The starting design is an 83-residue minibinder that lays its first helix across a largely hydrophobic surface of a putative calmodulin from Entamoeba. All structures and outcomes described here are computed, so every statement about binding is a prediction rather than a measurement.

Target sequence: MSSLTEEQKKKFKATFKHYDKDKDGQITFEELGQILRGMGRNTTDVEIYQMQQIHGSDKLDEATYLALLAQKLQEPDSVEEIQKAFDTFFGPGKTTITVDEFKAMMMEFGERVSEDEADELVKDIGLNKEGCIDIKRFIDHVFESK

Starting design: SPSPGRRHRLLRQFIYHAVIYKRAFELLLKRAEEKGVGAAFADVDKYAKKKISEDDAAKMMPLLRVKFRAEMKKRGLSAGFNQ

Folding the sequences together gives this model.
């Protein structure tokens, strides 16, 4: 598990103190969820509930908060890392992926996806003028609040 | 057709596997330099199996091998592996 930098810790401690309105040194897991989503994460209520169950309490102190942020920030929800991942996987300098590339990956990794399901996912993302999936549009589609 | 929640989860899984691939490739390059290609692939296989299913990791390893070979060719390096 990577640790936070000193600059990150300072920033996150300030955020913690902002949310700790009653100054008891604790925040709720709901507030943790708000903080994570404010940082551009698509953290679900189920994920927050699971963190709460592992912790065993309704609230968390600053040390626990920093540990959970460090863990969560290693996950693939960083837009910058996702862009680099697509660059690595599909080729340097690419801004698009073909429908065939998308469908092959969808059908090869993770849960079983039929070709019909893959086609529906392509429609959800949309195609550019060249008939390809725009990587930025794909990332925005997954992480936009709608 | 899949539910909105399932479709969102499937797209996040797509992104997650791409990210794991990128991280695995970076680790592969680092470990190949440190301890040689064979040991590097073993380390990366363990890494992938901690992050994704064993089946998905097994599917990912050939892709990493092709990518690694292409990268070594690009750098003009003989990596001591032939795949």
């Amino acid at each position: 598990m990577s640790s936070l930098t000193e600059e990150q810790k300072k920033k996150f401690k300030a955020t913690f103190k902002h949310y700790d309105k009653d100054k008891d040194g604790q925040i709720t897991f709901e507030e943790l969820g708000q903080i994570l989503r404010g940082m551009g994460r698509n953290t679900t209520d189920v994920e927050i509930y699971q963190m709460q169950q592992i912790h065993g309490s309704d609230k968390l102190d600053e040390a626990t908060y920093l540990a959970l942020l460090a863990q969560k920030l290693q996950e693939p929800d960083s837009v910058e890392e996702i862009q680099k991942a697509f660059d690595t996987f599909f080729g340097p300098g690419k801004t698009t992926i073909t429908v065939d590339e998308f469908k092959a990956m969808m059908m090869e990794f993770g849960e079983r996806v039929s070709e019909d399901e893959a086609d529906e996912l392509v429609k959800d993302i949309g195609l550019n003028k060249e008939g390809c999936i725009d990587i930025k549009r794909f990332i925005d589609h997954v992480f936009e609040s709608k | 057709s899949p539910s909105p929640g399932r479709r969102h989860r499937l797209l996040r899984q797509f992104i997650y596997h791409a990210v794991i691939y990128k991280r695995a490739f970076e680790l592969l390059l680092k470990r190949a330099e440190e301890k040689g290609v064979g040991a590097a692939f073993a380390d990366v296989d363990k890494y992938a199996k901690k992050k994704i299913s064993e089946d998905d990791a097994a599917k990912m390893m050939p892709l990493l091998r092709v990518k690694f070979r292409a990268e070594m060719k690009k750098r003009g390096l003989s990596a001591g592996f032939n795949q």

Along helix 1, the binder's Leu10, Leu11, Phe14 and Ile15 meet nonpolar target side chains, with Phe14 set among Phe86, Phe90, Phe102, Met105, Met106 and Phe138. At one end of this patch, the binder's Arg6, Arg7 and Arg9 form salt bridges with the target's Glu111, Glu117 and Asp124. At the other, its Lys22 and Arg23 pair with the target's Glu81. Helix 3 adds a second strip of contact, mainly around the target's Phe109. Each design is compared with the working design, the best found up to that point, which is initially the starting sequence.

F14W gives a predicted loss. The binder's tryptophan still touches the target's Phe86, Phe90, Met105 and Met106 but no longer reaches Phe102 or Phe138, and neighbouring Leu10 and Ile15 also give up some packing. The larger indole probably cannot settle into the pocket as the phenyl ring does.

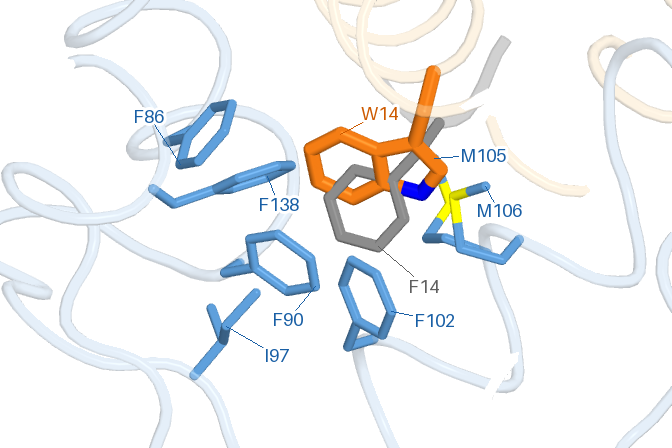
F14W beside the target's Phe86, Phe90, Phe102, Met105, Met106 and Phe138, with the old side chain in gray, the new one in orange and target residues in blue. Here and below, any dashes link polar atoms that lie close in one sampled model; the discussion ignores those that don't recur across predictions.

F14M is a poorer predicted binder than the working design. Methionine touches the same target residues as phenylalanine, so the contacts do not readily explain the result. A rigid, flat ring may fill this aromatic pocket better than a flexible chain, which must give up more freedom to bind.

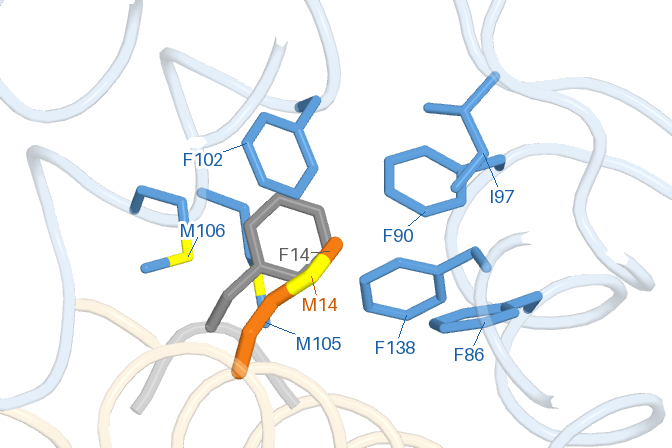
F14M among the target's Phe86, Phe90, Phe102, Met105, Met106 and Phe138.

Y16W is more likely to bind, by the model. The binder's Tyr16 has no consistent partner, whereas Trp16 lies against the target's Gln74 and Glu75, where a helix runs into a loop. The broad indole plausibly extends the interface by covering the nonpolar portions of these polar residues. This becomes the working design.

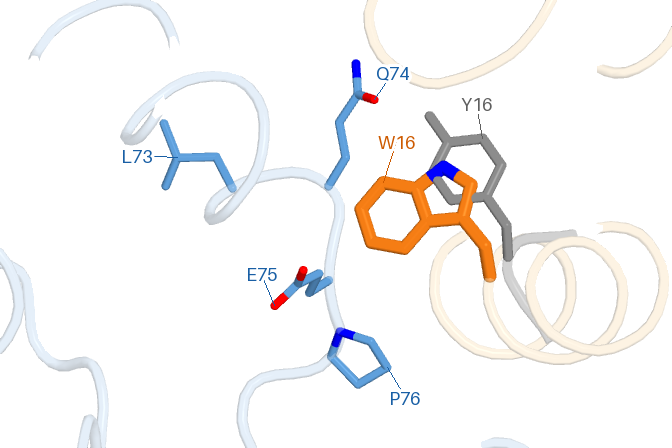
Y16W beside the target's Leu73, Gln74, Glu75 and Pro76.

W16Q produces a large predicted loss. Glutamine leaves the target's Gln74 and Glu75 for Asn42 and Thr44, and hydrogen bonds to the backbone of Thr43. These new polar contacts appear to be a poor substitute for the surface that the indole covers. Some core packing by the binder's Leu11 and Phe14 also disappears, and Trp16 is retained.

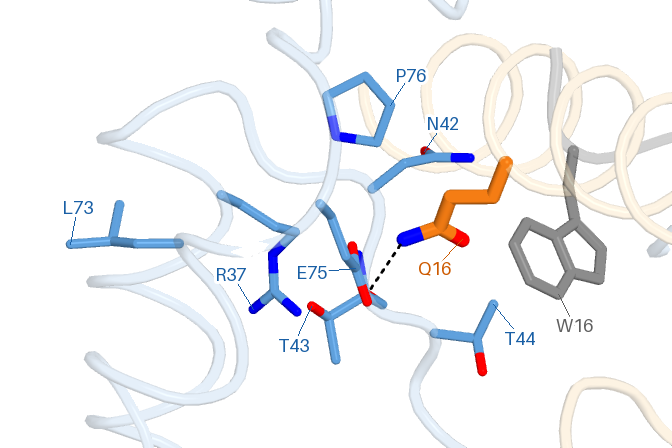
W16Q with the target's Asn42, Thr43, Thr44, Leu73, Glu75 and Pro76.

S1P/P2E/F25I results in a predicted loss. The binder's first two residues make no stable contact with the target before or after mutation, while Ile25 only grazes the target's Thr88, on which Phe25 rests. Reduced coverage there is a possible cause, though the mutations are not separated. New salt bridges from the binder's Asp55 and Asp56 to the target's Arg112 do not rescue the design.

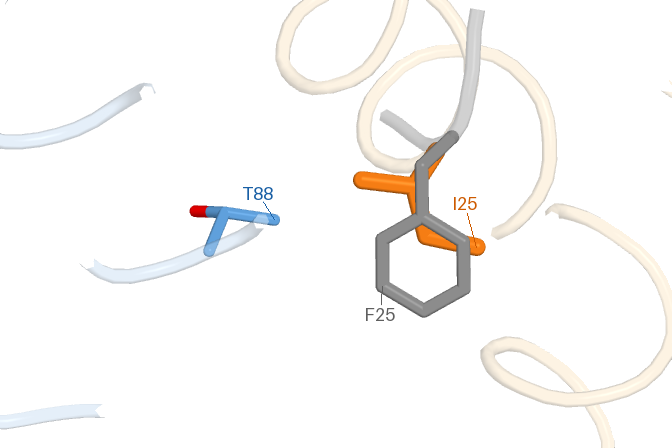
F25I next to the target's Thr88.

L10R/K22R/M60L is much less likely to bind, by the model. The binder's Arg10 keeps the leucine's partners and adds hydrogen bonds to the backbone of the target's Glu111 and Arg112, but it brings a charge against nonpolar Val113 and Leu121. Arg22 loses the lysine's salt bridge with the target's Glu81 and sits near the similarly charged Lys84. Leu60 touches the target's Phe109 as methionine does. Either arginine could be costly, and their effects cannot be told apart.

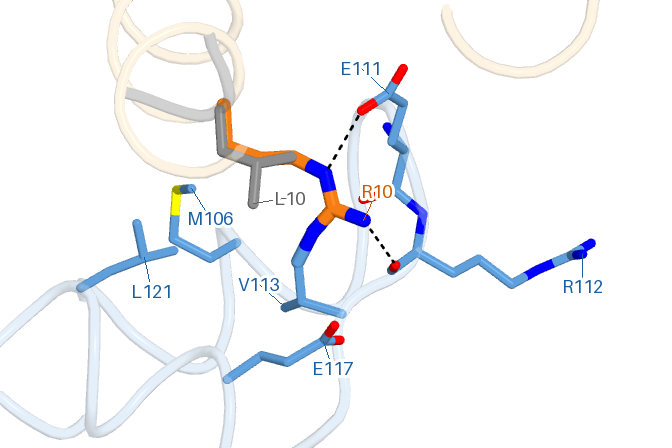
L10R with the target's Met106, Glu111, Arg112, Val113, Glu117 and Leu121.

K22H leaves predicted binding about unchanged. Histidine gives up the contact and salt bridge with the target's Glu81, stays against Lys84, Ala85 and Thr88, and gains a hydrogen bond to Thr88. The exchange seems roughly even, suggesting that this salt bridge is replaceable. The working design keeps Lys22.

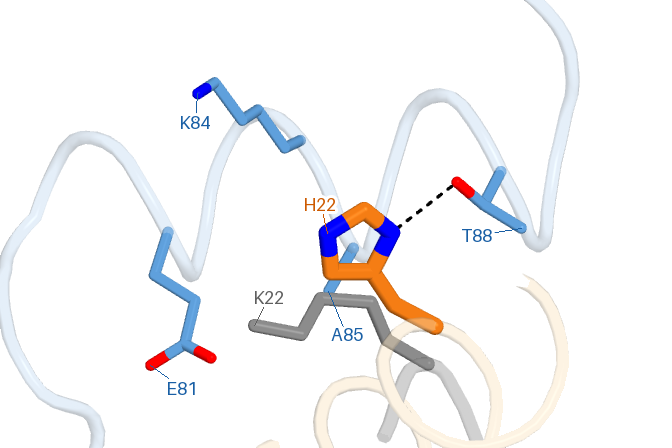
K22H with the target's Glu81, Lys84, Ala85 and Thr88.

R7L/L11A/L63D gives a large predicted loss. At binder position 7, leucine cannot keep the arginine's salt bridges with the target's Glu120 and Asp124. Ala11 still touches the target's Leu121 and Phe138 but falls short of Phe102, Ile125 and Val142, probably leaving a gap in the core. Asp63 abandons the target's Phe89 and Phe109, an aromatic surface ill suited to a carboxylate. Each mutation removes an interaction, so none can be singled out.

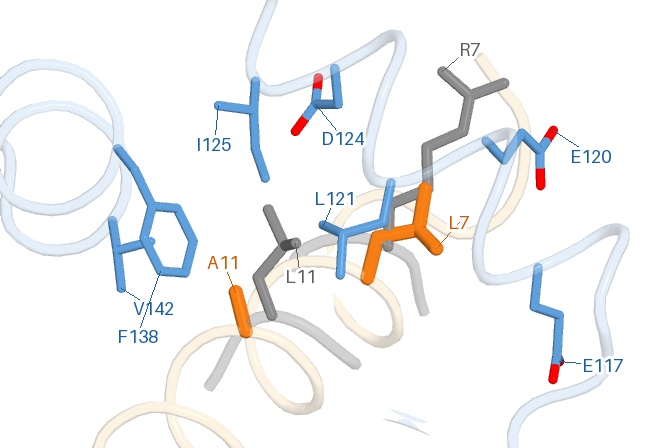
L11A and R7L with the target's Glu120, Leu121, Asp124, Ile125, Phe138 and Val142.

V19A/D56E/L63F is a far poorer predicted binder. The model cannot place this design on the target with confidence, so its contacts cannot be interpreted. In the working design, the binder's Val19 rests on the target's Pro76, Glu81 and Ile82, Asp56 hydrogen bonds to the backbone of Gly110, and Leu63 lies against Phe89 and Phe109. Shrinking the first side chain while enlarging the others might upset the fit of both helices.

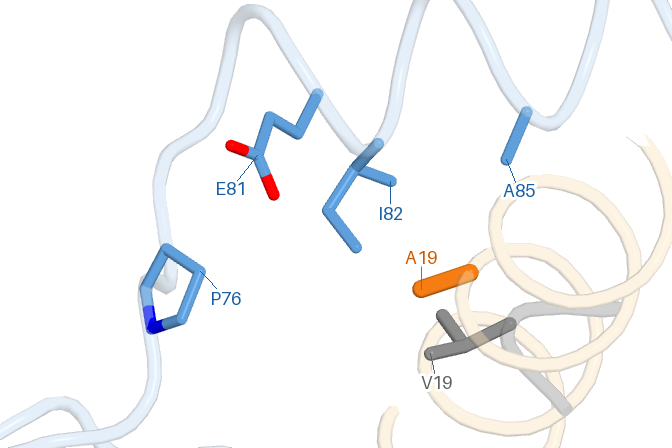
V19A with the target's Pro76, Glu81, Ile82 and Ala85.

A18V/Y21F/K22H yields a predicted gain. The binder's Ala18 touches only the target's Phe86, whereas Val18 also reaches Ala85 and Phe89. Phe21 keeps the tyrosine's packing on the target's Thr88 and Phe89 without the hydroxyl, and His22 again hydrogen bonds to Thr88. Since K22H alone makes little difference, the gain probably comes from fuller packing at position 18, a less polar ring at 21, or the mutations acting together. All three enter the working design, alongside Trp16.

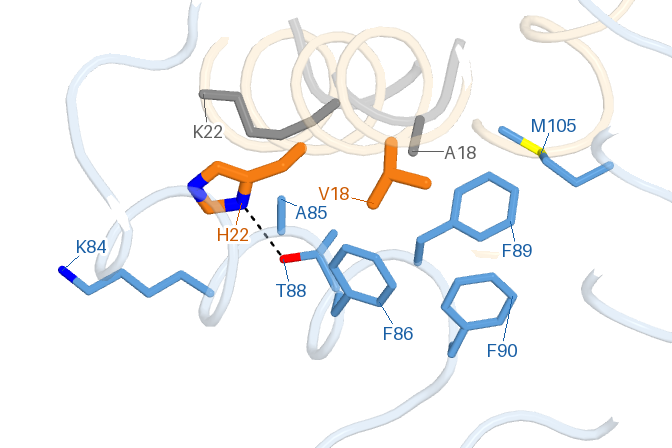
K22H and A18V with the target's Lys84, Ala85, Phe86, Thr88 and Phe89.

D55Q makes no clear difference to predicted binding. The binder's Asp55 forms a salt bridge with the target's Arg112, while glutamine finds no lasting partner. An ion pair at the edge of an interface competes with water, which may explain why this one seems dispensable. Asp55 stays in the working design.

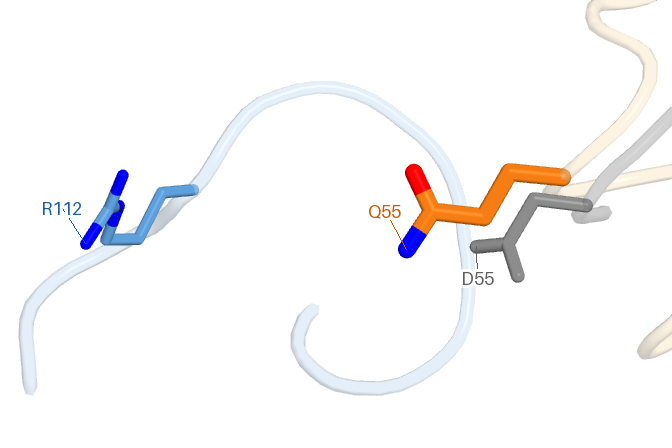
D55Q near the target's Arg112.

D56H is less likely to bind, by the model. Histidine keeps the aspartate's packing on the target's Phe109 and its hydrogen bond to the Gly110 backbone, and adds another to the Phe109 backbone, but the salt bridge with Arg112 is gone. In the core, the binder's Phe14 also loses contact with the target's Phe86, Phe90 and Phe102. The cost may therefore reflect both the missing charge and a shift in how helix 1 sits.

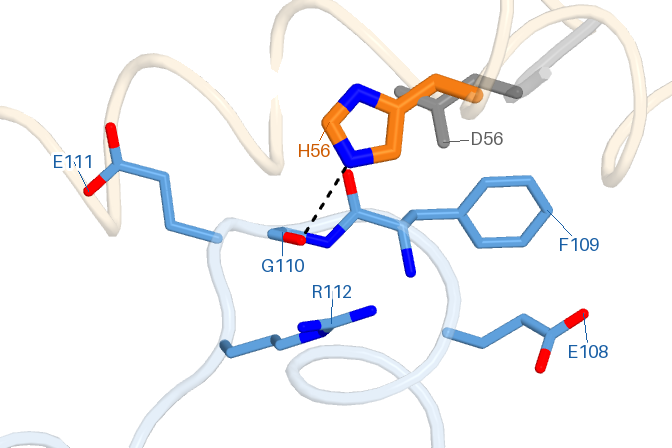
D56H beside the target's Glu108, Phe109, Gly110, Glu111 and Arg112.

H22W/R23L/K50N leads to a large predicted loss. The binder's Trp22 extends to the target's Pro76 but lacks the histidine's hydrogen bond to Thr88. Leu23 lies against the target's Glu75 and Pro76, giving up the arginine's salt bridges with Asp77 and Glu81, though it also avoids the nearby positive charge of Arg41. Binder position 50 makes only glancing contact with either side chain. Trading polar interactions for bulk beside this acidic stretch is a plausible cause, although no mutation is isolated.

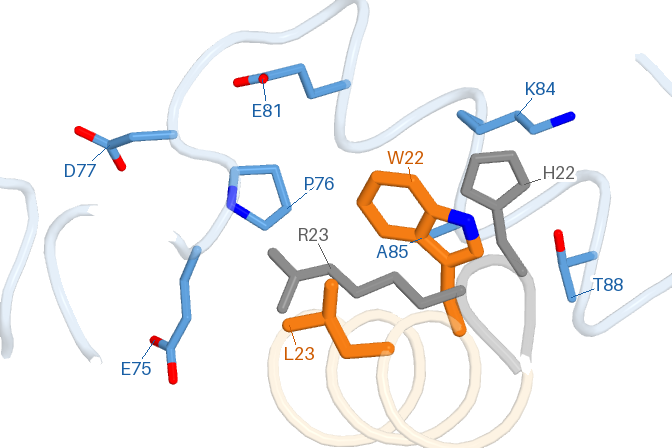
H22W and R23L with the target's Glu75, Pro76, Asp77, Glu81, Lys84 and Thr88.

K67R is about as likely to bind as the working design, by the model. Arginine preserves the lysine's hydrogen bond to the backbone of the target's Thr88 but no longer packs against that residue. Either long, basic side chain appears adequate here, and Lys67 is kept.

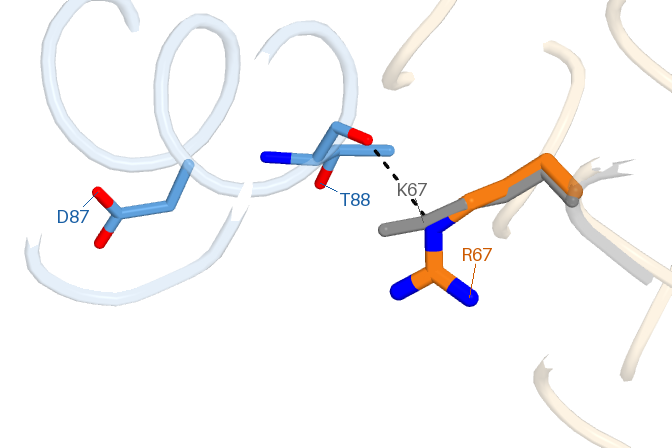
K67R near the target's Asp87 and Thr88.

V19F/R23L/K51R is a poorer predicted binder. The binder's Val19 sits against the target's Pro76, Ile82 and Ala85, whereas Phe19 lies on Glu75 and Pro76, perhaps because the ring is too large for the valine's niche. Leu23 again forfeits the salt bridges with the target's Asp77 and Glu81, this time without a steady replacement contact. Arg51 merely brushes the target's Ser2. Both designs carrying R23L fare worse, which hints that the arginine is useful, but each carries other mutations too.

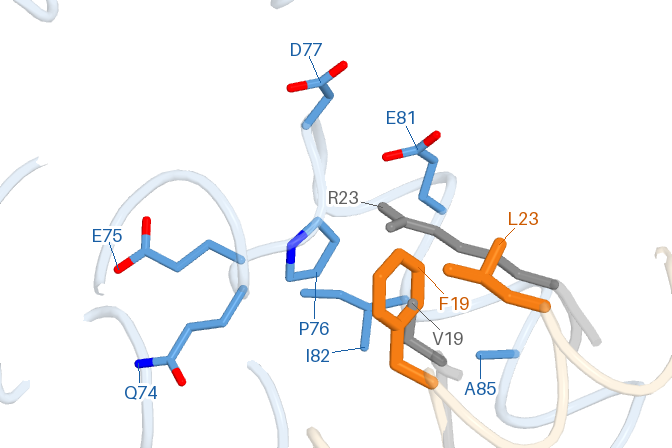
V19F and R23L with the target's Glu75, Pro76, Asp77, Glu81, Ile82 and Ala85.

H8M/H17T/D56W brings a predicted loss. The binder's Met8 touches the target's His141 and Val142 but drops the histidine's hydrogen bond to the Val142 backbone, and residue 17 exchanges contact with the target's Phe109 for Met105. Trp56 stays on Phe109 but loses the aspartate's polar links to Gly110 and Arg112. Further along helix 3, Leu63 and Lys67 lose their packing. As with D56H, replacing the aspartate accompanies changes elsewhere, although here the other mutations may contribute.

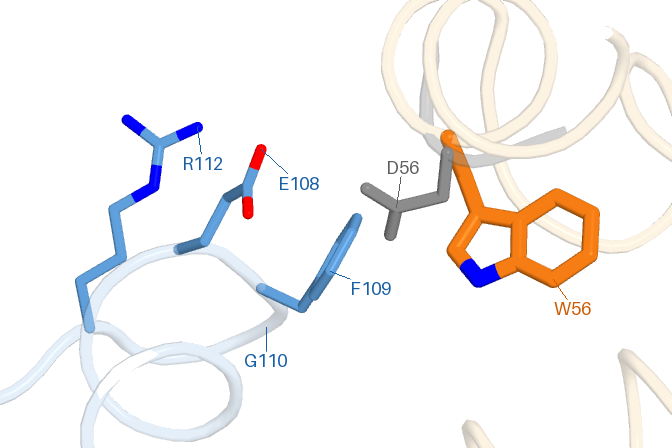
D56W beside the target's Glu108, Phe109, Gly110 and Arg112.

F14V lowers the predicted likelihood of binding. Valine still touches the target's Phe102, Met106 and Phe138 but not Phe86, Phe90 or Met105, and so probably underfills the pocket. Taken with F14W and F14M, this suggests that the site responds to shape as well as hydrophobicity, since larger, more flexible and smaller side chains all fall short of phenylalanine.

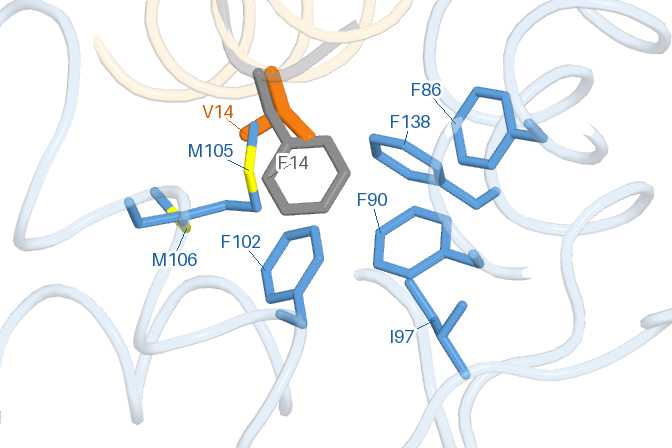
F14V among the target's Phe86, Phe90, Phe102, Met105, Met106 and Phe138.

The best design overall carries Y16W/A18V/Y21F/K22H. It is a better predicted binder than the starting design, and its interface is modelled with confidence.

Final design: SPSPGRRHRLLRQFIWHVVIFHRAFELLLKRAEEKGVGAAFADVDKYAKKKISEDDAAKMMPLLRVKFRAEMKKRGLSAGFNQ

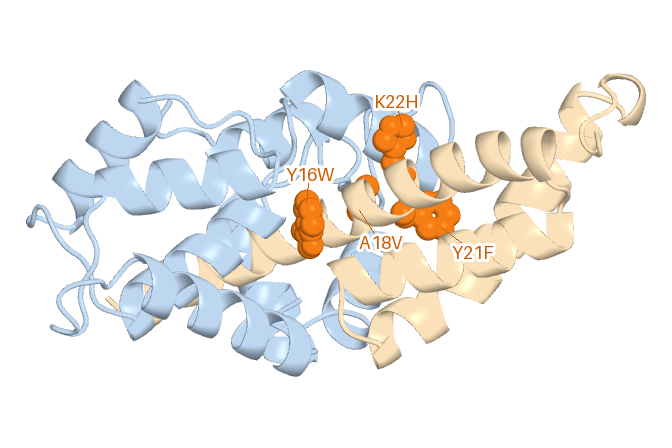
The whole final complex, with the target in pale blue, the binder in pale orange and the side chains that differ from the start as orange spheres.

Against this target, the predictions favor a helix with a closely fitted hydrophobic face. Binder Leu10, Leu11, Phe14 and Ile15 form its core, and phenylalanine is preferred to every alternative tried at position 14. A broad aromatic at 16, best supplied by tryptophan, extends the interface over the target's Leu73, Gln74 and Glu75. Valine at 18 and phenylalanine at 21 are favored together with His22, covering the target's surface from Ala85 to Phe89, and the medium-sized Val19 appears to suit the niche by Ile82.

Around this core, the model favors keeping the binder's Arg7 and Arg23 opposite the target's acidic residues and Leu63 against Phe89 and Phe109, although that evidence comes from combined mutations. Aspartate is preferred at binder position 56, beside the target's Gly110 and Arg112. There is more latitude at 22 (lysine or histidine), 55 (aspartate or glutamine) and 67 (lysine or arginine). The predictions argue against resizing the side chain at 14 or replacing the ring at 16 with glutamine and, more tentatively, against shrinking core residues, placing charges on nonpolar patches or exchanging polar contacts at the rim for hydrophobic bulk.